# Redesigning a nanobody against a YceI-like protein

The target is a lipid/polyisoprenoid-binding YceI-like domain-containing protein from the Telluria group.

Target sequence: MVAGDSLVAITVRRGGPLARMGHDHVVATRQLEGFVDLDQGRTELRFRLDQLTVDEAALRKEAGLDTQPSLDAIDGTRRNMFSKVLQAQAHPWVLVRAAFEAGTKDRLRAEITLHGVTREYKVPLHLREEGATVLASGTFTVRQTDFGITPFAVFGGALAVKDELELRFAISARR

Starting nanobody, numbered sequentially along the chain: QVQLQESGGGLVQAGGSLRLSCAASGNTEVIRDIGWYRQAPGKEREFVAAITDFFGLTYADSVKGRFTISRDNAKNTVYLQMNSLKPEDTAVYYCASASGRYWGQGTQVTVSS

Here is the predicted structure of the unmutated complex.
């Protein structure tokens, strides 16, 4: 029911005293599994962490990131992210269960499970229906520490990832 | 069982160039995130430059534009190319892992006026 042209993109920003140089990053997936139940106004989605792409040029441009990491650096970033930060062998799935808040179709109450931890967010969205197709889009912020994830840091924190992740979604589903 | 070994230090006149090497043995993944530091007599150790996969290249303001850090994955070695050297660059230079757990023994750089 979720269509293959759906996208989740996450902007990861750098911080710390030395962050004047270096890169921010975008990670993304189009490999979403799940369903949207329009009658009950709820959805269940999941995606695998090992299917996230790192630093697609088009997504970086859309996010306003003006640098392009090398292919070697992207490969190293992907391995580091999965093994050291997300512990993807132990927690390979991100799970999302969401429903409209009472009395509106402009906001979701979303339960996200990441790193074995479930947290709830109020997520604004724009919903558009075209025949049998539903398009839902929006942006929101999550904190890595909400999920027990320590943001990646090196050199005693002089270079670190900001706790806040900027998520953007564009979900297409058919009934 | 990681060992880091610096080389390439020496005596050079102001305006000259040196290239330092930081060779790793044991766990080869350590060279992907390496920092260079320096310490002059009577002063605290200060950050010089770093190369990381995630954050890219970083330089202290005092060396930006004059120093270039690079990595050769096949040789498990990180390089610090130091150009336009000044007497205030005189120090013992150390390479270290991003965690701060592994440090080399240092190589002396002396810049004469």
């Amino acid at each position: 029911m979720v269509a293959g042209d759906s996208l989740v993109a996450i902007t990861v920003r750098r911080g710390g005293p030395l962050a004047r140089m270096g890169h921010d990053h975008v990670v993304a997936t189009r490999q979403l599994e799940g369903f949207v139940d329009l009658d009950q106004g709820r959805t269940e989605l999941r995606f695998r962490l090992d299917q996230l792409t790192v630093d697609e040029a088009a997504l970086r441009k859309e996010a306003g990131l003006d640098t392009q990491p090398s292919l070697d650096a992207i490969d190293g970033t992907r391995r580091n992210m999965f093994s050291k930060v997300l512990q993807a062998q132990a927690h390979p799935w991100v799970l999302v269960r969401a429903a409209f808040e009472a009395g509106t179709k402009d906001r979701l109450r979303a339960e996200i499970t990441l790193h074995g931890v479930t947290r709830e967010y109020k997520v604004p969205l724009h919903l558009r229906e075209e025949g049998a197709t539903v398009l839902a889009s929006g942006t929101f912020t999550v904190r890595q520490t909400d999920f027990g994830i320590t943001p990646f840091a090196v050199f005693g924190g002089a270079l670190a990832v900001k706790d806040e992740l900027e998520l953007r979604f564009a979900i297409s589903a058919r009934r | 069982q990681v060992q880091l070994q610096e080389s390439g230090g020496g005596l050079v006149q102001a305006g000259g160039s040196l290239r330092l090497s930081c060779a790793a043995s044991g766990n080869t993944e350590v060279i992907r995130d390496i920092g260079w530091y320096r310490q002059a007599p009577g002063k605290e150790r200060e950050f010089v430059a770093a190369i990381t996969d995630f954050f890219g290249l970083t330089y202290a303001d005092s060396v930006k534009g004059r120093f270039t850090i690079s990595r050769d994955n096949a040789k498990n070695t990180v390089y610090l190319q130091m150009n336009s050297l000044k007497p205030e660059d005189t120090a013992v230079y150390y390479c270290a892992s991003a965690s701060g757990r592994y440090w080399g023994q240092g190589t002396q750089v002396t810049v004469s006026s």

Every structure and binding outcome here comes from computation rather than experiment.

## Mutant 1: Asp53Tyr + Phe55Tyr + Thr58Tyr

What do three new tyrosines do in the binder's CDR2 loop?

Prediction: A large loss of binding against the template, meaning the best design so far, here the starting nanobody. In the template, Asp53 rests against target Ala73 and Gly76, Phe55 fills a mostly hydrophobic site around target Phe152 and Leu159, and Thr58 touches target Leu18. The mutant cannot be placed reliably on the target, and no single change can be blamed.

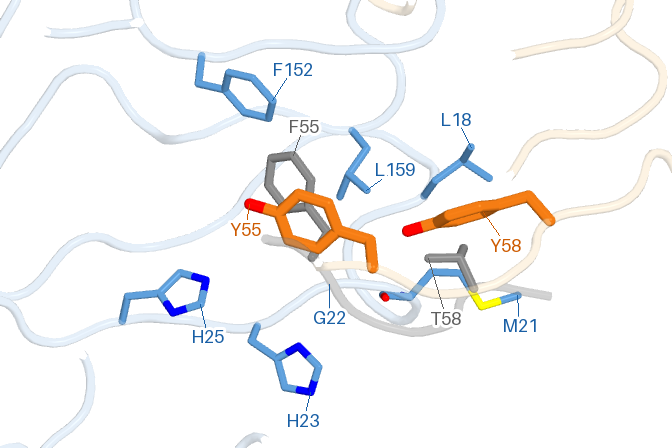
Phe55Tyr and Thr58Tyr near target Leu18, His23 and Phe152, with old side chains gray, new ones orange and target residues blue. These views use one predicted model apiece and draw its polar contacts as dashes; the text goes by what most predictions agree on, which may be fewer bonds.

## Mutant 2: Tyr59Trp + Ala96Thr

How does a larger ring in CDR2 fare alongside a threonine in CDR3?

Prediction: The pair is expected to strengthen binding and is carried forward. Trp59 lies against target Met21, as tyrosine does, while Thr96 packs against target Phe155, which alanine only grazes. Binder Thr58 trades target Leu18 for Leu159, and binder Ala98 loses its packing with Phe155. Added nonpolar surface may help, though neither change is tested alone.

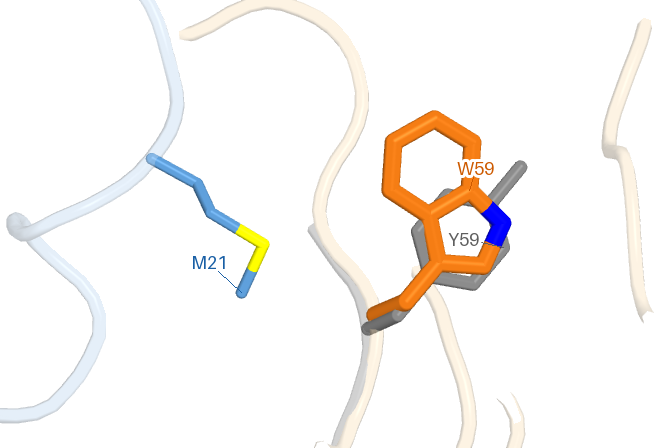
Tyr59Trp beside target Met21.

## Mutant 3: Ala98Val

What happens when this CDR3 alanine becomes a branched valine?

Prediction: Binding is modelled as far weaker. Ala98 touches target Val154 and forms a backbone-to-backbone hydrogen bond with target Phe155. With valine, no dependable complex emerges. Branching so near the main chain may obstruct the close approach that this bond needs.

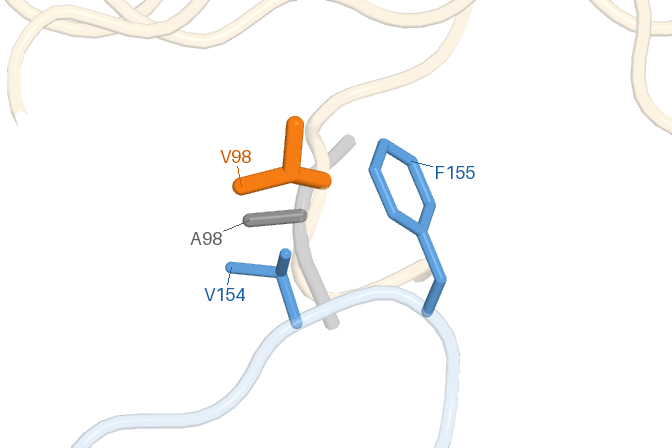
Ala98Val with target Val154 and Phe155.

## Mutant 4: Phe55Ser + Trp59Thr

What follows from swapping two CDR2 aromatics for small polar residues?

Prediction: A large loss, with the binder's placement uncertain. Template Phe55 contacts target Arg14, Phe152, Val154, Leu159, Ala160 and Val161, while Trp59 covers target Met21. Serine and threonine probably leave much of that surface bare, although their effects cannot be separated.

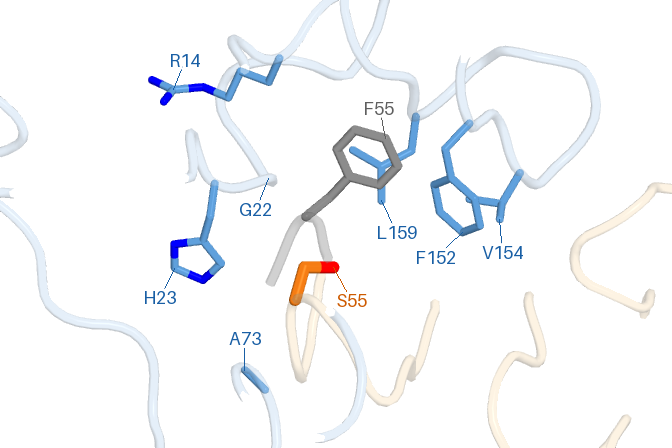
Phe55Ser among target Arg14, Phe152, Val154 and Leu159.

## Mutant 5: Thr52Asn

How does one polar residue compare with another at this CDR2 position?

Prediction: The mutant is expected to bind much more weakly. Thr52 sits against the ring of target Phe155, and the asparagine version finds no convincing fit. Threonine offers the ring a methyl group, for which a longer, more polar amide may be a poor substitute.

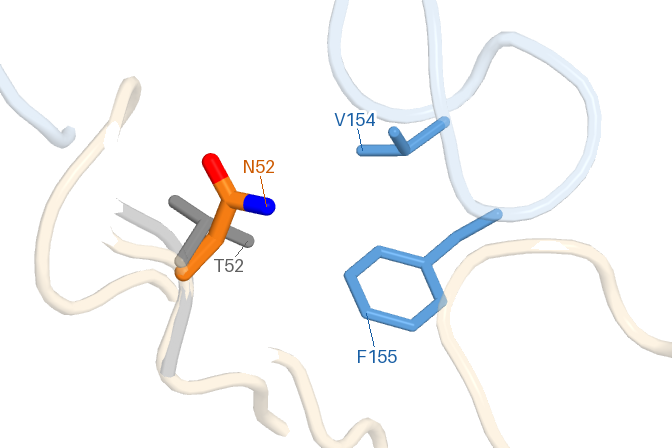
Thr52Asn near target Val154 and Phe155.

## Mutant 6: Asp33Met

What if a CDR1 acid becomes a flexible, nonpolar methionine?

Prediction: Computed binding falls sharply. Asp33 only brushes target Asn80, Phe152 and Phe155, and the mutant gives no trustworthy structure. Such light contacts do not explain the loss, though the longer side chain may lack room.

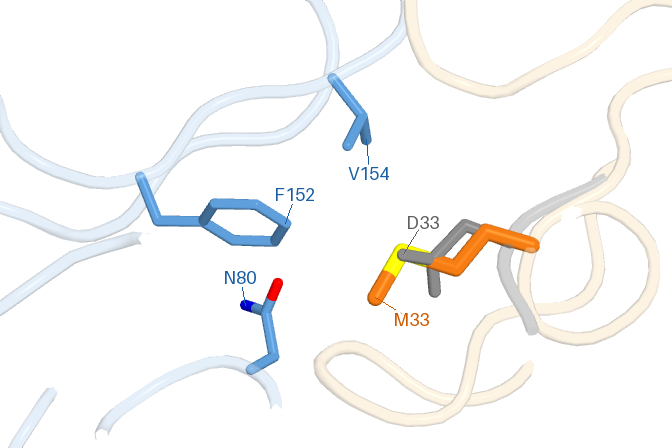
Asp33Met with target Asn80, Phe152 and Val154.

## Mutant 7: Gly35Pro + Asp53Tyr

How does the binder respond to proline in CDR1 and tyrosine in CDR2?

Prediction: A large loss, with no well-defined binding mode. Gly35 skims target Phe155. Asp53 nestles against Ala73 and Gly76 of a target helix, and its backbone hydrogen-bonds to target Thr77. Tyrosine would remove a like-charge pairing with target Asp72 but may crowd the helix, and proline could distort the binder's backbone.

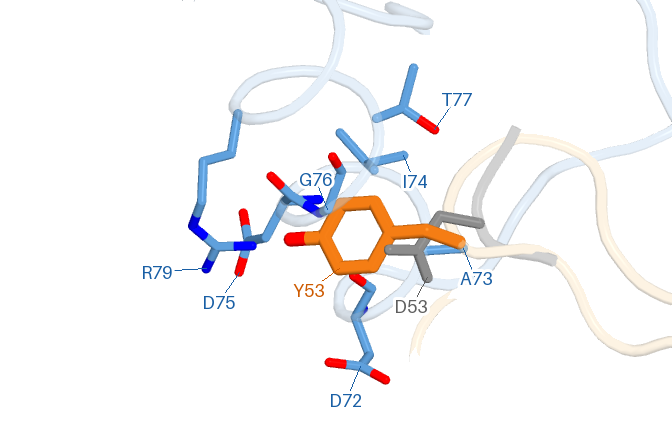
Asp53Tyr laid onto the template's pose, beside target Asp72, Ala73, Gly76 and Thr77.

## Mutant 8: Asp33Gly + Ile34Leu + Phe54Gly

What comes of two glycines and a leucine across CDR1 and CDR2?

Prediction: The combination is expected to weaken binding greatly, and its position on the target is unresolved. Binder Asp33 and Ile34 make only glancing contacts, whereas Phe54 packs among target Val12, His25, Thr77, Phe152 and Val161. Removing that ring is a plausible cause, but this mutant does not isolate it.

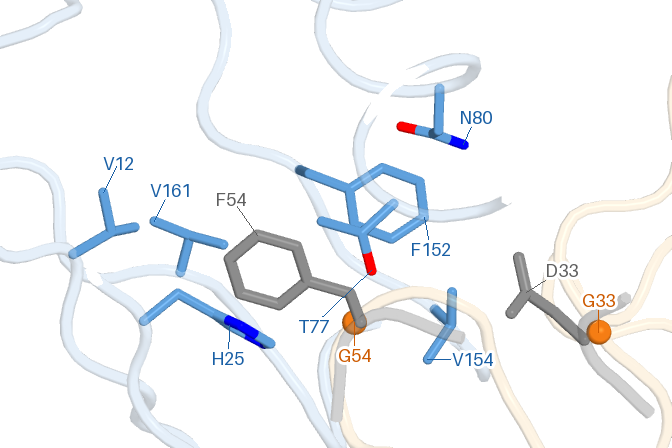
Phe54Gly and Asp33Gly overlaid on the template's pose, near target His25, Thr77, Asn80 and Phe152.

## Mutant 9: Thr58Leu

What does a larger, more hydrophobic residue do at this CDR2 position?

Prediction: Modelled binding weakens. Leucine touches the same target residues as threonine, Met21 and Leu159. Elsewhere, binder Arg32 and Asn73 lose hydrogen bonds to target Asp72, and binder Asp53 loses contact with target Ala73. The extra bulk may ease the binder away from the helix.

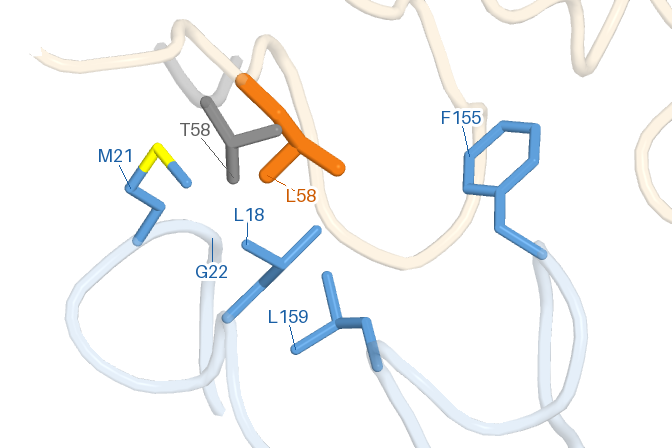
Thr58Leu among target Leu18, Met21 and Leu159.

## Mutant 10: Ala98Glu

How does a negative charge fare in CDR3?

Prediction: A loss of binding. Glu98 keeps alanine's contact with target Val154 and its backbone bond to target Phe155, and adds a salt bridge to target Lys84. The contacts alone do not explain the loss, but drawing a carboxylate out of water may cost more than the bridge returns.

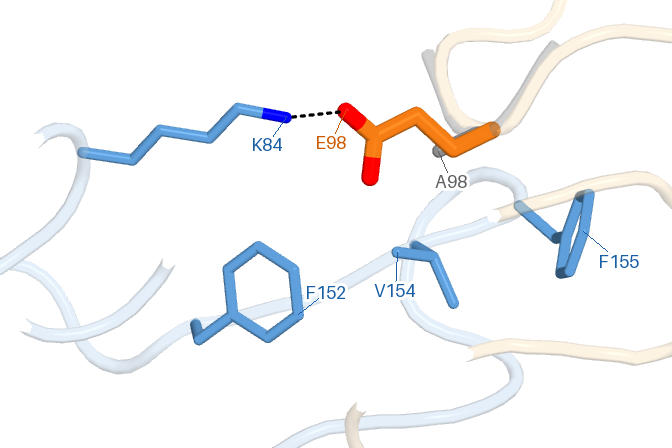
Ala98Glu with target Lys84, Val154 and Phe155.

## Mutant 11: Gly100Leu

What happens when a CDR3 glycine becomes leucine?

Prediction: This mutant is expected to bind more tightly and becomes the template. Gly100 has no lasting contact, whereas Leu100 reaches target Phe155. Binder Thr58 loses its touch on target Met21, but covering more of the phenylalanine with a nonpolar side chain probably outweighs that.

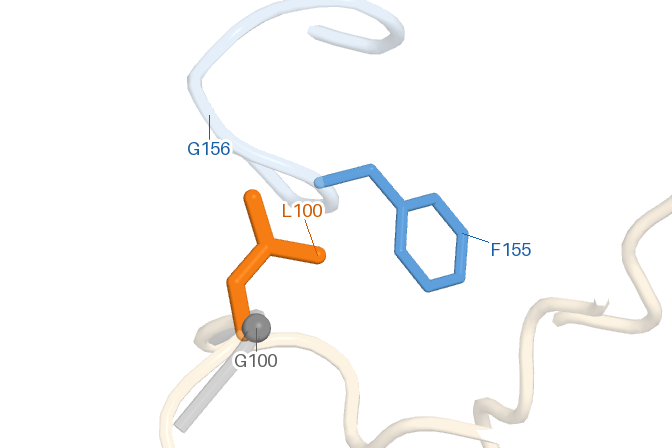
Gly100Leu beside target Phe155 and Gly156.

## Mutant 12: Asp33Asn + Phe54Ile

What results from a neutral amide in CDR1 and an aliphatic residue in CDR2?

Prediction: Together they weaken computed binding. Asn33 packs against target Val154, where aspartate only grazes neighbouring residues. Ile54 retains the backbone hydrogen bond to target His25 and picks up target Asn80, but loses the ring's packing with target Val12 and His25. Isoleucine may fill this site less well, though the changes are not separated here.

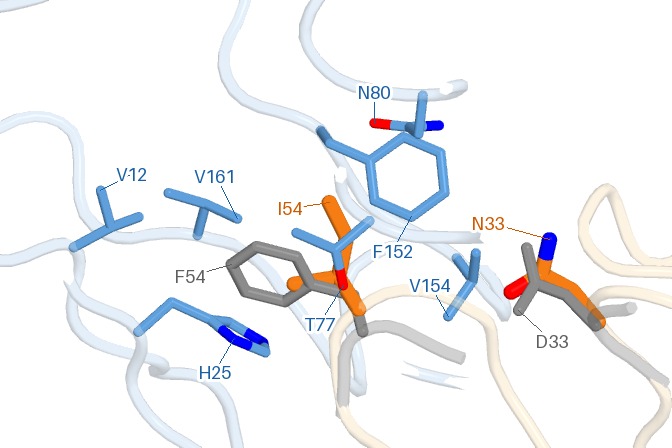
Phe54Ile and Asp33Asn near target Val12, His25, Asn80 and Val154.

## Mutant 13: Phe55Tyr

What does a single hydroxyl do on this CDR2 ring?

Prediction: The mutant is expected to bind more weakly. Tyr55 keeps the backbone bond to target His23 and adds hydrogen bonds to the target backbone at Phe152, Leu159, Ala160 and Val161. However, it loses target Arg14, and binder Phe54 loses target Val12. The new bonds may not repay the cost of burying a hydroxyl in a snug, largely nonpolar site.

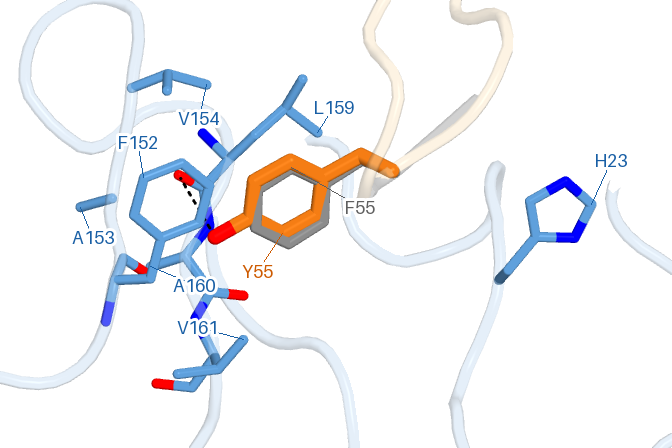
Phe55Tyr with target His23, Phe152, Leu159, Ala160 and Val161.

## Mutant 14: Phe54Asn + Phe55Trp + Leu100Tyr

How do an amide and a larger ring in CDR2 combine with tyrosine in CDR3?

Prediction: A large loss. Asn54 gains a hydrogen bond to target Asn80 but gives up packing with target Val12, His25 and Val161. Trp55 exchanges target Arg14 for Gly22 and loses the backbone bond to target His23. Tyr100 still covers target Phe155 and now bonds to its backbone, while binder Thr52 loses that residue. Disruption of CDR2 is the likeliest reading, although no change is isolated.

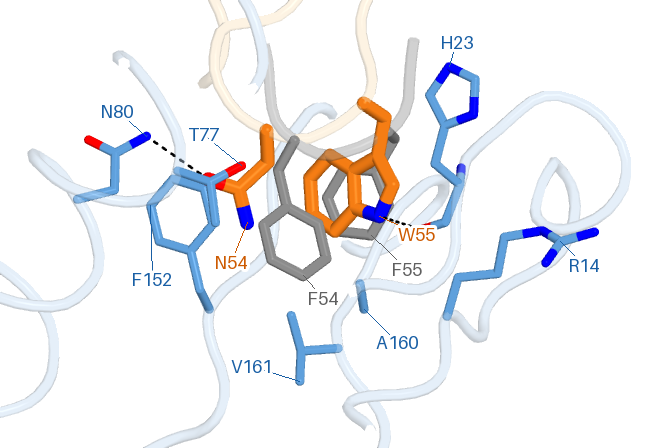
Phe55Trp and Phe54Asn among target Arg14, His23, Asn80 and Phe152.

## Mutant 15: Ile31Gly + Asp33Asn + Leu57Asn

What if CDR1 and CDR2 shed two hydrophobic side chains and a charge?

Prediction: A gain in binding, and all three changes enter the template. Position 31 has no stable contact before or after, Asn33 lacks even aspartate's faint ones, and position 57 still only brushes target Met21 and Gly22. Binder Thr58 regains target Met21, while binder Phe54 loses target Val12. These contacts do not account for the gain, which might reflect loop shape or charge.

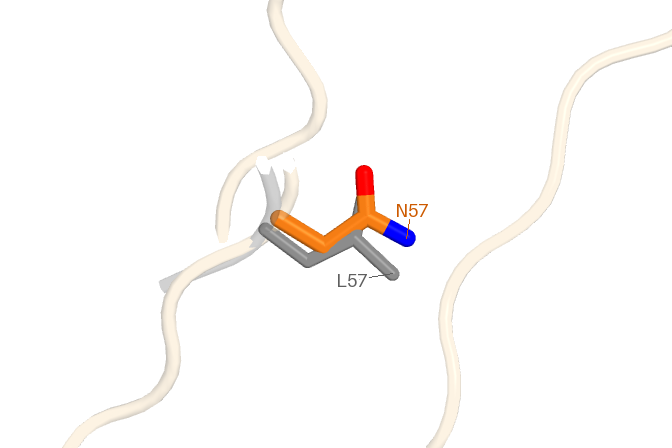
Leu57Asn, with no target residue near enough to draw.

## Mutant 16: Ala98Lys

How does a positive charge fare in CDR3?

Prediction: Lysine is expected to weaken binding. It keeps target Val154 and the backbone bond to target Phe155, but loses the Phe155 packing that alanine has in this template and sits near the like-charged target Lys84. Binder Lys64 gains target Met21, and binder Thr58 loses target Leu159. Repulsion may contribute, but since valine and glutamate also lose, small size seems the broader requirement.

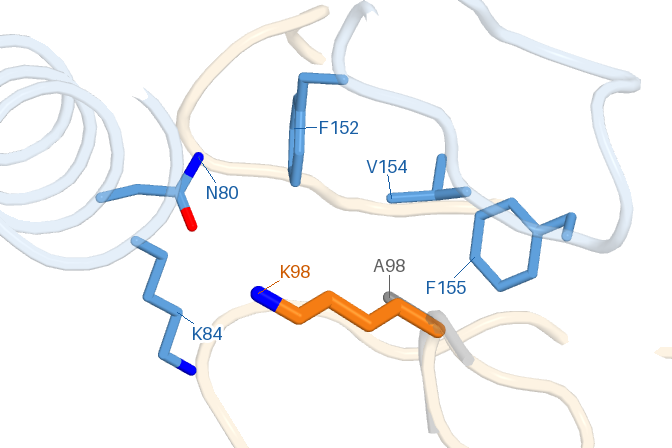
Ala98Lys near target Lys84, Val154 and Phe155.

## Mutant 17: Ala50Leu + Thr52Asn + Phe55Asp

What do added bulk, an amide and an acid do together in CDR2?

Prediction: Modelled binding is far weaker, and no reliable complex forms. Template Ala50 and Thr52 both meet target Phe155, while Phe55 occupies the hydrophobic site beside it. Thr52Asn alone gives a large predicted loss in an earlier template. Crowding by leucine and a buried charge from aspartate could add to it.

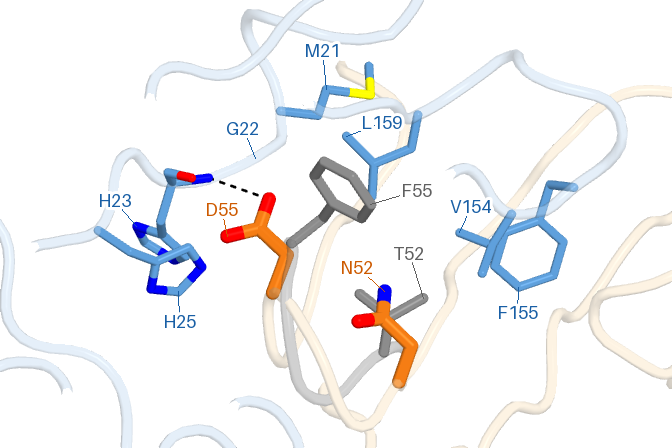
Phe55Asp and Thr52Asn with target His23, Val154, Phe155 and Leu159.

## The final design

Mutant 15 is the overall best, with a large predicted gain in binding over the start. It carries Ile31Gly + Asp33Asn + Leu57Asn + Tyr59Trp + Ala96Thr + Gly100Leu.

Final sequence: QVQLQESGGGLVQAGGSLRLSCAASGNTEVGRNIGWYRQAPGKEREFVAAITDFFGNTWADSVKGRFTISRDNAKNTVYLQMNSLKPEDTAVYYCTSASLRYWGQGTQVTVSS

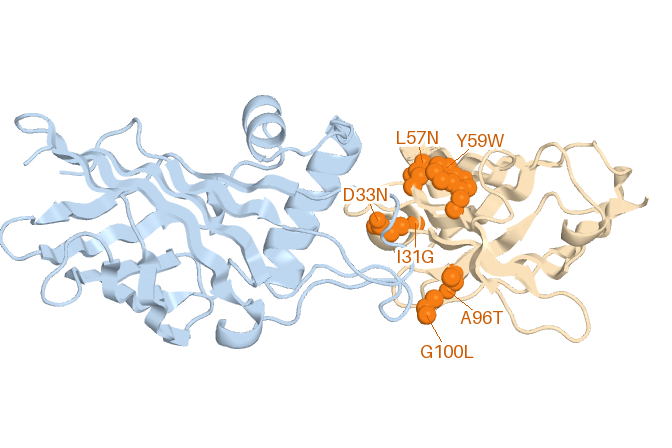
The final complex, with the target pale blue, the binder pale orange and side chains that differ from the start as orange spheres.

## What this target wants

The predictions favor phenylalanine at binder positions 54 and 55, set against the largely nonpolar surface around target Phe152 and Val161, with backbone hydrogen bonds to target His25 and His23. Every mutant altering either ring loses predicted binding, although only Phe55Tyr is tested alone.

Around target Phe155, they favor small residues close in (binder Ala50, Thr52 and Ala98) and a hydrophobic side chain reaching over from Leu100. Binder Trp59, on target Met21, and Thr96 are supported only as a pair, and Gly31, Asn33 and Asn57 only as a trio. The final model also keeps salt bridges from binder Glu29 to target Arg79, binder Arg32 and Arg71 to target Asp72, and binder Asp61 to target Arg20, none of them tested directly.

The predictions disfavor enlarging binder Ala98, methionine at 33, asparagine at 52 and leucine at 58. They also caution against adding polar groups at the hydrophobic core: a new salt bridge at 98 and new hydrogen bonds at 55 both come with weaker predicted binding.